# A helical minibinder against Enterococcus TrmO

The starting design was a 64-residue minibinder with two helices, modelled against the tRNA (N6-threonylcarbamoyladenosine(37)-N6)-methyltransferase TrmO from Enterococcus. All structures and effects here came from prediction, not measurement, and real binding may differ.

Target sequence: MKVTSIGTVRQEGDKAVITLIPEVKEGLKGLKDFSHVKVLYWFDQLDIPELRKQVIQEKPYVHGPEELGVFATRGPVRPNPIAVSIAEILAIDEVAGTIEVIYIDAESGSPVLDLKPYTPSSDIIETYHTPEWCRHWPQSYEASGAFDWSAEFNFPS

Starting binder: HRDIALSRRLQKELRGYVAEMRDVLAKLQAMKDNGDDDEAYRKALEERLEKVIKDIMAVSPYLQ

Computed backbone of the complex, before any changes:
């Protein structure tokens, strides 16, 4: 199985610009009518064999268990360092093949793997449950910006 | 979105950890290529590698 990059991320001040390769830029047709896009990108910095073999993480969350499998985390240290971000679209230039978004946490130069529109029918789950250690986390992306995340993760000191 | 200022700070820290990891891996490879059998130095490099992997794994879950 092979996955080919469709473009790259460039951080530009407070914004990010995704530039698609010419072969696929026609795929942007209709995307401008959506407010948000899912960006699947490669966490290029962590594409290192010693990191890609990691499948268990020691206590990543302050209130969590002593060990978690990487698939029970969102972190990019995993067999395939794929990242998924939902981003607000600021502008699309179909001729240039570019998408400008408010923010994604990708480094400049990160390869983009795919784009999907955000749709409520696919992206909202109304009846769900999560472990007790994260049940108090904000219930929406918009609310997450004001939360004290430094109290929830076991960051290096 | 999560705390953007925290994200930017942790991205900077992560870049530093990745640079350390690459430096240690390069030194281990150079020892192997040169047939260098300094066991104490190799073990010190391996300890640095273990530490930086833990630091990367501790900071990176927030960045997604």
């Amino acid at each position: 199985m092979k996955v080919t990059s469709i473009g790259t991320v460039r951080q530009e001040g407070d914004k990010a610009v995704i530039t698609l390769i010419p072969e696929v830029k026609e795929g942007l047709k209709g995307l401008k009518d959506f407010s948000h896009v899912k960006v699947l990108y490669w966490f290029d910095q962590l594409d290192i064999p010693e990191l890609r073999k990691q499948v268990i993480q020691e206590k990543p969350y302050v209130h969590g268990p002593e060990e978690l499998g990487v698939f029970a985390t969102r972190g990019p240290v995993r067999p395939n360092p794929i990242a998924v971000s939902i981003a607000e679209i600021l502008a699309i230039d179909e001729v240039a093949g570019t998408i400008e978004v408010i923010y994604i946490d990708a480094e400049s130069g990160s390869p983009v793997l795919d784009l999907k529109p955000y749709t409520p029918s696919s992206d909202i789950i109304e009846t769900y449950h999560t472990p007790e250690w994260c049940r108090h986390w904000p219930q929406s992306y918009e609310a997450s910006g004001a939360f004290d995340w430094s109290a929830e993760f076991n960051f290096p000191s | 979105h999560r705390d953007i200022a925290l994200s930017r700070r942790l991205q900077k820290e992560l870049r530093g950890y990745v640079a350390e990891m690459r430096d240690v891996l390069a030194k281990l490879q150079a020892m192997k290529d040169n047939g260098d059998d300094d066991e104490a130095y190799r073990k010190a490099l391996e300890e640095r590698l273990e530490k930086v992997i833990k630091d990367i794994m501790a900071v990176s879950p927030y960045l997604q």

The binder's first helix ran from the target's Tyr103 and Phe155 toward its Leu46 and Leu51. The second returned past the target's Gln57 and Pro76, ending in a short tail beside Phe153 and Arg74. Each replacement was made in the current lead, initially this starting design, and compared with it.

## The first helix and the tail

Leu6Pro, early in the first helix, lowered predicted affinity. Leucine had rested against the target's Phe155, whereas proline made no stable contact. Binder Leu14 also lost the target's Phe43, and binder Tyr17 lost its Pro156. Proline lacks the amide hydrogen used in helical hydrogen bonding, so a disturbed helix may have added to the cost.

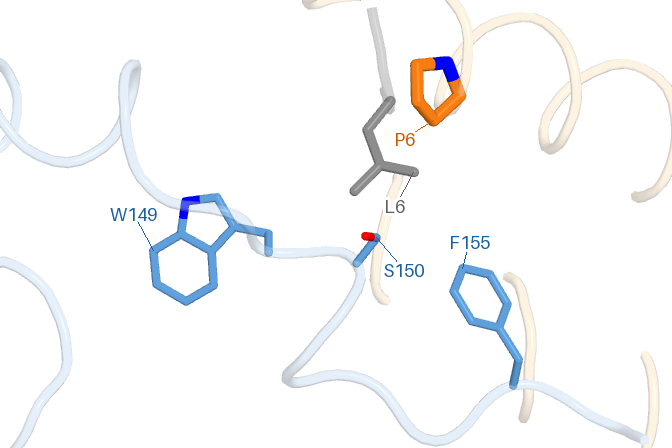
Leu6Pro near target Trp149, Ser150 and Phe155, with the old side chain gray, the new one orange and target residues blue. In every panel, a dashed line is a polar contact in that particular model; only those that persist from model to model count as bonds in the text.

Arg22Ile, farther along that helix, left predicted affinity about the same. Arginine had only grazed the target's Gln45 and Ile48, and isoleucine found no lasting partner, suggesting a peripheral position. A few contacts appeared elsewhere, but the starting design remained the lead.

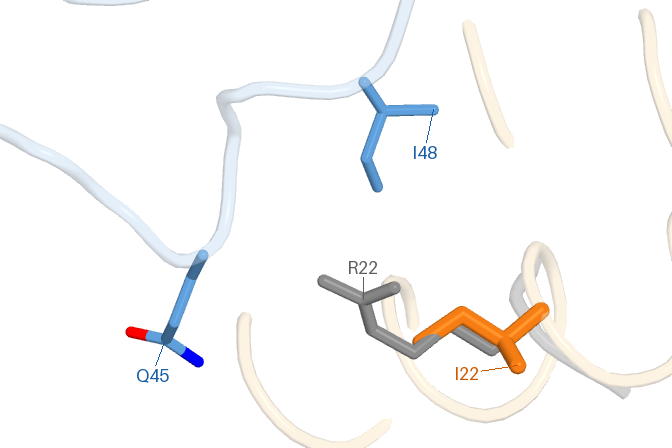
Arg22Ile beside target Gln45 and Ile48.

At the binder's C-terminus, Gln64Met made no clear difference in silico and was not kept. Glutamine had lain against the target's Arg74, Ala83 and Val84 and hydrogen-bonded to the Val84 backbone. Methionine cannot donate that bond, but it spread over Arg74, Gly75, Pro76 and Ala83, while its backbone switched hydrogen-bonding partners from Arg74 to Asp105. The gains and losses apparently balanced.

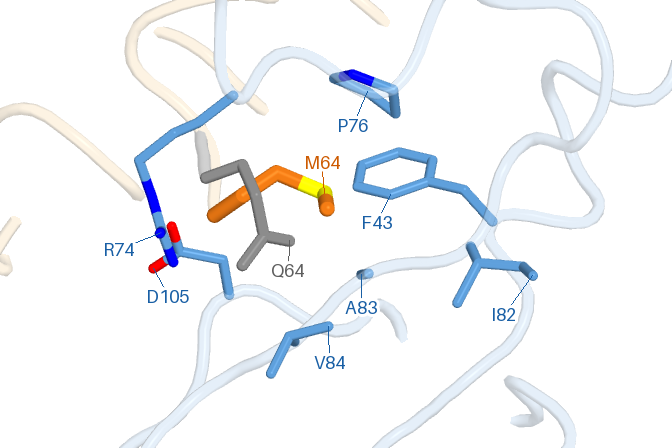
Gln64Met among target Arg74, Pro76, Ala83, Val84 and Asp105.

## Around the target's C-terminal loop

The Tyr17Val design was predicted to bind more weakly. This first-helix tyrosine had lain against the target's Pro156, a favorable pairing of aromatic and proline rings. Valine, probably too short to reach, lost the contact.

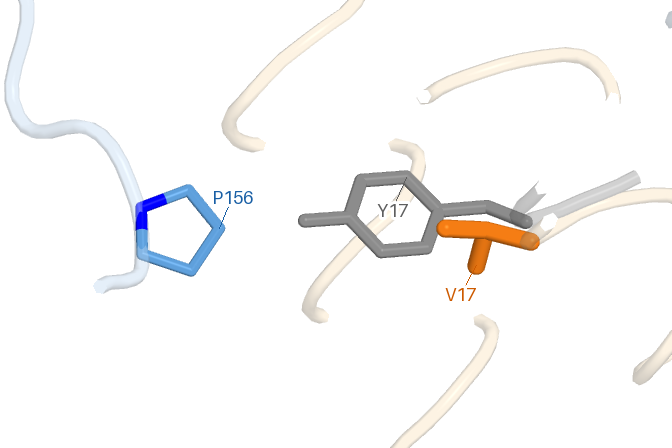
Tyr17Val next to target Pro156.

Tyr62Phe, in the binder's tail, performed much like the lead in silico, and tyrosine stayed. Both rings nestled against the target's Trp149, Phe153 and Phe155. The hydroxyl therefore seemed dispensable in this aromatic cluster.

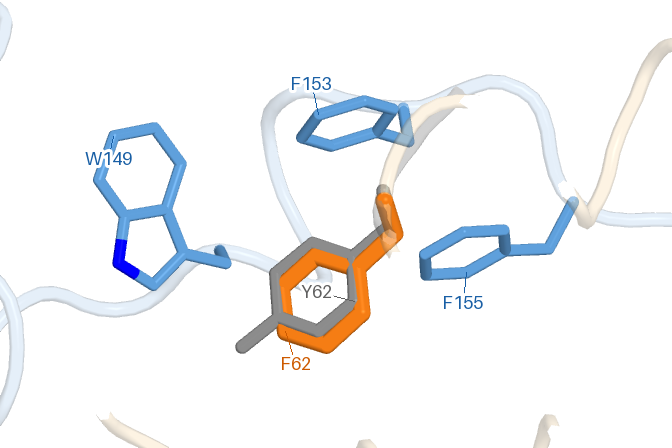
Tyr62Phe with target Trp149, Phe153 and Phe155.

## The binder's N-terminus

His1Gly was predicted to stabilize the complex, and this design became the current lead. Histidine had only brushed the target's Tyr103, Tyr141 and Ser144. Glycine instead formed backbone-to-backbone hydrogen bonds with the target's Tyr141 and Gly145. Nearby, binder Arg2 gained packing against target Tyr103 and a salt bridge to Asp105, to which binder Ser7 also hydrogen-bonded. Removing the side chain plausibly let the main chain settle closer.

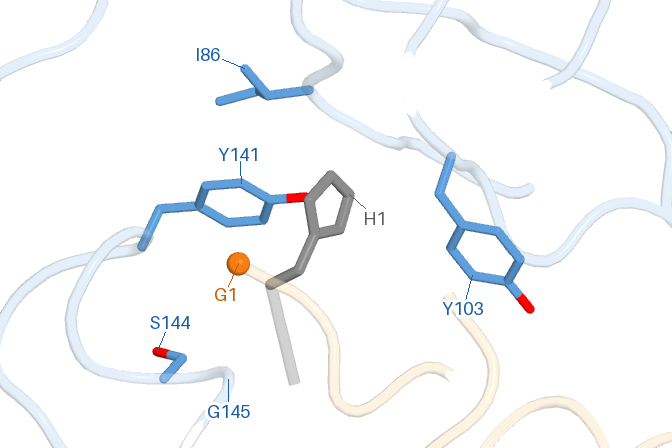
His1Gly near target Tyr103, Tyr141, Ser144 and Gly145.

Gly1Leu gave a much lower predicted affinity, so glycine stayed. Leucine leaned on the target's Tyr141 and made a backbone hydrogen bond to Ser144, but glycine's bonds were gone. Binder Ser7 lost the target's Tyr103 and Asp105, and binder Arg8 lost a salt bridge to its Asp14. As with histidine, bulk here seemed to hinder a close fit.

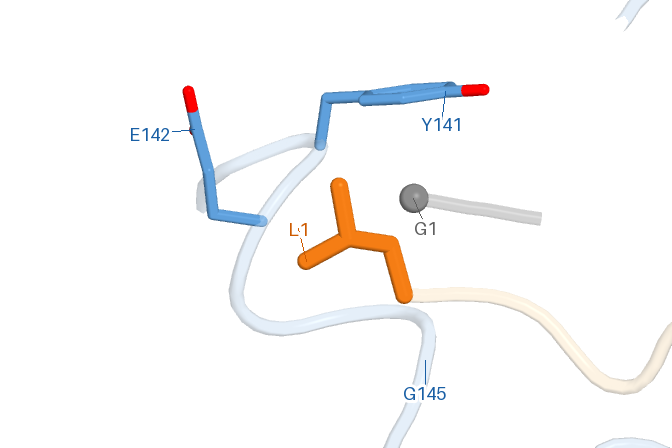
Gly1Leu beside target Tyr141, Glu142 and Gly145.

## The inner faces of the helices

Leu14Gln, midway along the first helix, underperformed in silico. Leucine had touched the target's Phe43, Gln45 and Leu46, while glutamine retained only Leu46. A polar amide was probably a poor match for this largely nonpolar patch. Although some contacts formed elsewhere, the binder's N-terminal region also lost links to the target's Tyr141, Asp105 and Tyr103.

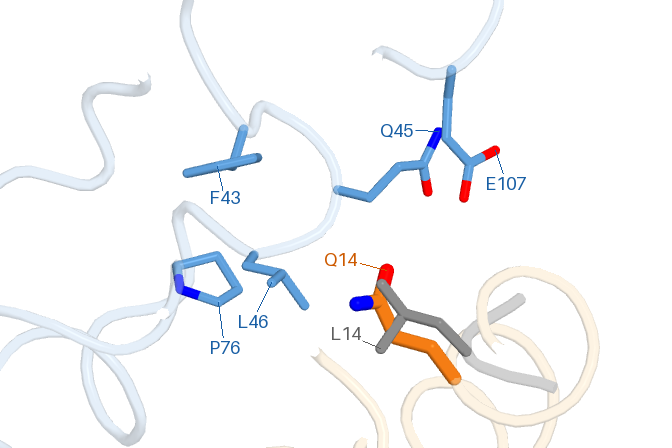
Leu14Gln facing target Phe43, Gln45 and Leu46.

With Pro61Ile, at the end of the second helix, predicted affinity was higher, and the replacement joined Gly1 in the current lead. Proline had contacted only the target's Phe153. Isoleucine kept that contact and reached the target's Pro60, Tyr61 and Thr73, while binder Lys54 gained a salt bridge to target Glu58. Broader contact, a backbone freed from proline's constraints, or both could have been responsible.

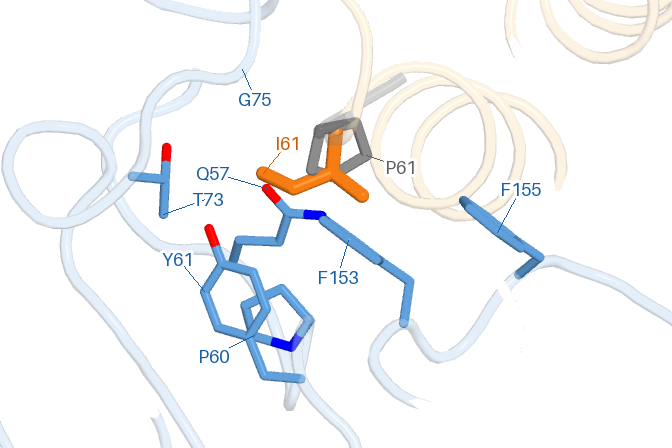
Pro61Ile among target Pro60, Tyr61, Thr73 and Phe153.

Ile61Leu left predicted affinity essentially unchanged and was not adopted. Leucine met the same target residues, Pro60, Tyr61, Thr73 and Phe153, although binder Tyr62 lost its contact with target Phe155. The site appeared indifferent to where the side chain branched.

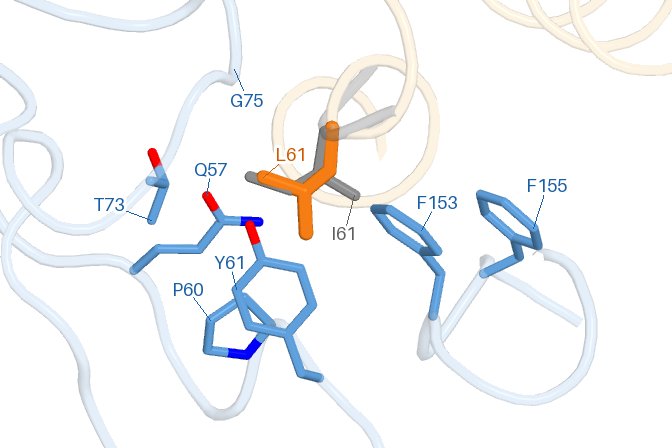
Ile61Leu with target Pro60, Tyr61, Thr73 and Phe153.

Back in the first helix, Leu10His was predicted to destabilize the complex. Both side chains lay against the target's Phe155, so the local contacts did not explain the result. The more polar histidine may have suited this hydrophobic spot less well. The binder's tail also rearranged, with Gln64 losing its backbone hydrogen bonds to the target's Tyr41 and Ser85.

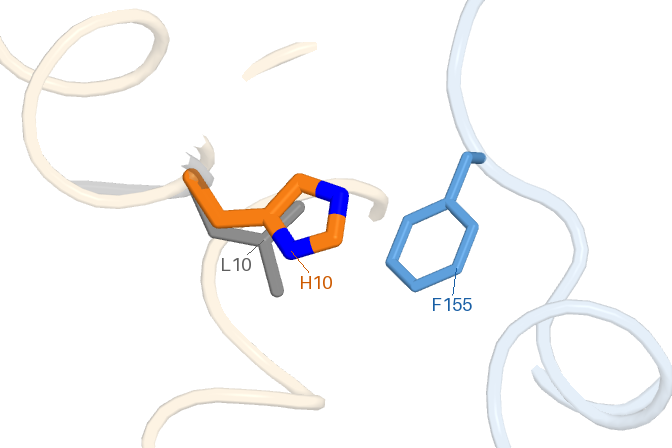
Leu10His next to target Phe155.

Ile61Thr roughly matched the lead in silico, and isoleucine was retained. Threonine still touched the target's Tyr61 and Phe153 but gave up Pro60 and Thr73. Its hydroxyl hydrogen-bonded to target Gln57, which may have offset the reduced packing.

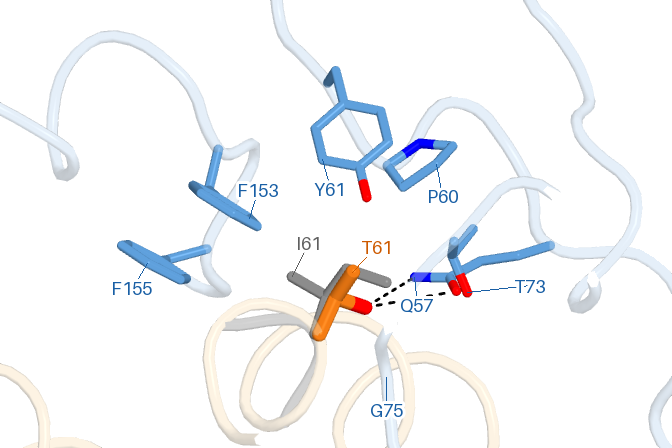
Ile61Thr near target Gln57, Tyr61 and Phe153.

## Polar contacts and the interface rim

The Gln11Asp design was predicted to bind far more weakly. This first-helix glutamine had hydrogen-bonded to the backbone of the target's Asp105 and rested against Glu107. Aspartate held neither contact. It is shorter, lacks an amide donor and was probably repelled by these acidic residues. Binder Gly1 also lost its hydrogen bonds to the target's Tyr141 and Gly145, and binder Arg2 left Tyr103. New packing at the binder's tail did not compensate.

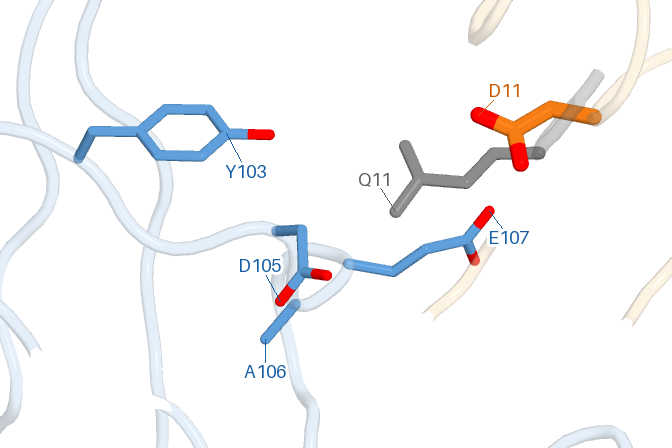
Gln11Asp facing target Asp105, Ala106 and Glu107.

Gln64Asn had little effect on predicted affinity, leaving the lead unchanged. In this background the terminal glutamine used its backbone to hydrogen-bond to the target's Tyr41, Ser85 and Asp105, and its side chain to bond to Arg74. Asparagine preserved the backbone bonds and simply rested against Arg74. Together with the methionine result, this suggested that side-chain identity mattered little here.

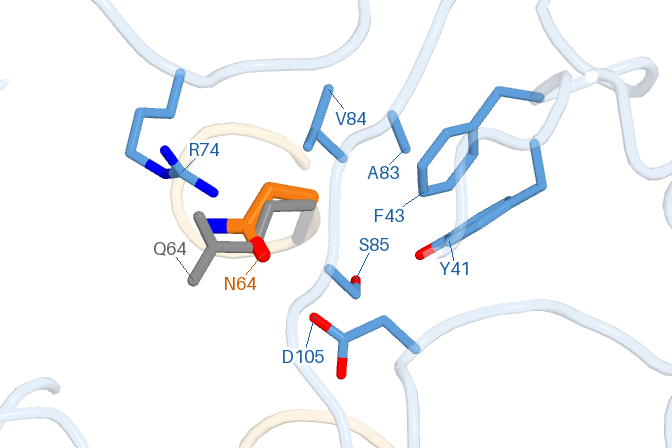
Gln64Asn among target Tyr41, Arg74, Ser85 and Asp105.

Ile61Gln was likewise about neutral in silico and was not carried forward. Glutamine lost the target's Tyr61 and Thr73 but packed against Gln57, Pro60 and Phe153 and hydrogen-bonded to Gln57. Binder Met57 meanwhile lost its backbone bond to that same glutamine. Since polar and nonpolar residues served similarly, the advantage over proline probably did not depend on hydrophobicity alone.

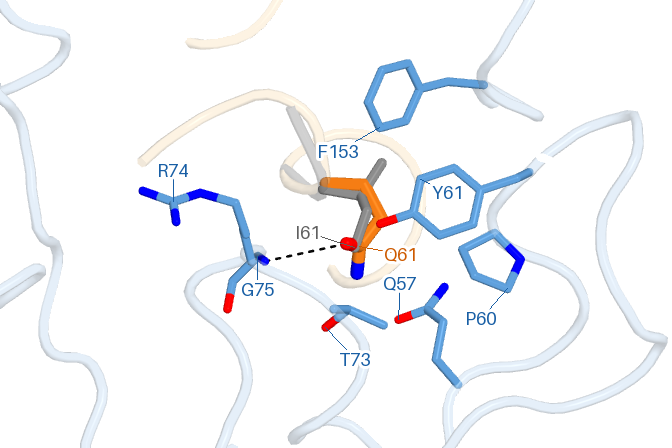
Ile61Gln beside target Gln57, Pro60 and Phe153.

Predicted affinity hardly moved with Arg22Lys, and arginine remained. In the current lead it lay against the target's Ile48, which lysine only skimmed. As isoleucine had also suggested, this rim position seemed to contribute little.

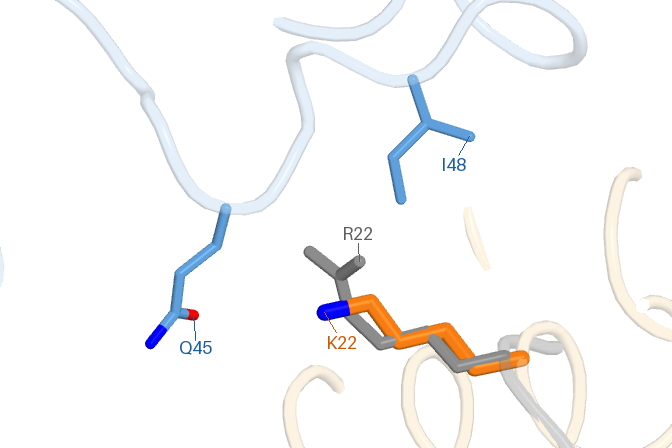
Arg22Lys near target Gln45 and Ile48.

Leu63Asp, in the binder's tail, was predicted to destabilize the complex. Leucine had sat against the target's Phe43 and Asp105, whereas aspartate contacted Arg74 instead. A carboxylate was presumably ill suited to a spot between an aromatic ring and another acid. At the binder's other end, Ile4 lost the target's Asp14 and Arg8 lost Gly13.

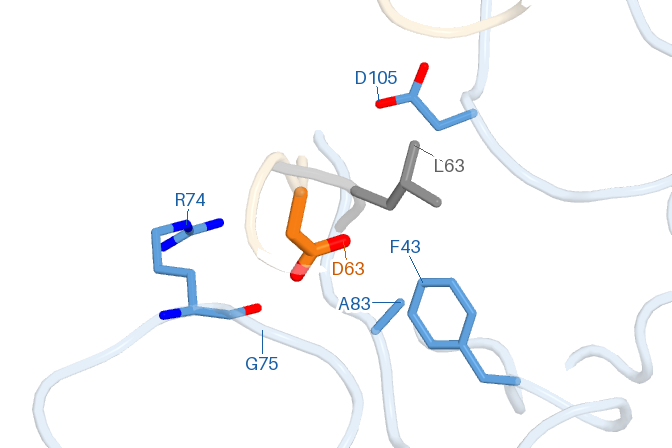
Leu63Asp with target Phe43, Arg74 and Asp105.

Arg8Met, in the first helix, performed about as well as the lead in silico and was not kept. Arginine had hydrogen-bonded to the backbone of the target's Gly13, while methionine lay against its Tyr103. A polar contact was apparently traded for a nonpolar one of similar value.

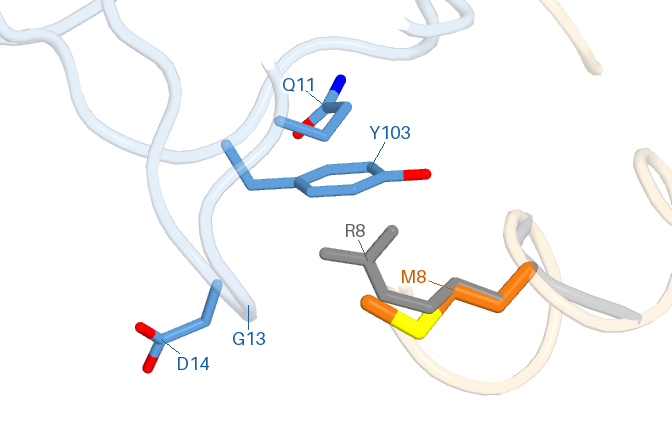
Arg8Met near target Gly13, Asp14 and Tyr103.

## The assembled interface

The best design carried His1Gly and Pro61Ile. It outperformed the starting design in silico by a wide margin, and its interface was predicted with confidence.

Final binder: GRDIALSRRLQKELRGYVAEMRDVLAKLQAMKDNGDDDEAYRKALEERLEKVIKDIMAVSIYLQ

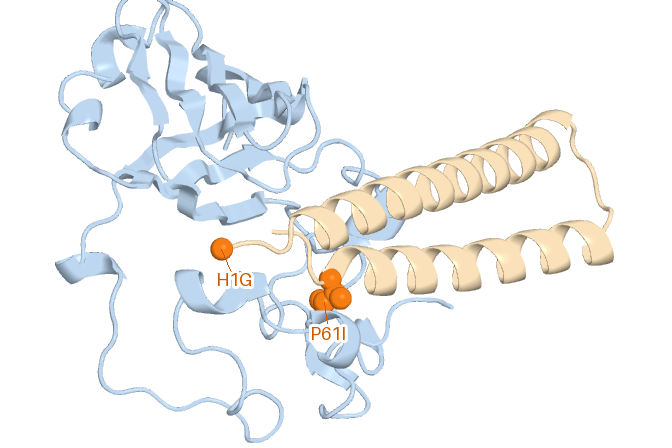
The whole final complex, with the target pale blue, the binder pale orange and side chains that differ from the start as orange spheres.

The predictions favored a binder with glycine at position 1, where its backbone could pair with the target's Tyr141 and Gly145, and glutamine at position 11, bonded to the backbone of target Asp105. They also favored nonpolar packing: binder Leu10 against target Phe155, Leu14 against Leu46, Tyr17 against Pro156, and Leu63 against Phe43. At binder position 62, either tyrosine or phenylalanine suited the target's aromatic cluster. Position 61 did best with a residue reaching beyond target Phe153, with isoleucine, leucine, threonine and glutamine scoring alike. Positions 8, 22 and 64 tolerated the replacements tried. Binder Met21, Ile53, Ile56 and Met57 covered the target's surface around Leu51 and Gln54, but their importance went untested.

The predictions argued against bulk at binder position 1, proline at 6 or 61, polar replacements for the leucines at 10 and 14, and a short side chain at 17. They also disfavored aspartate at 11 or 63, both positions beside the target's acidic Asp105.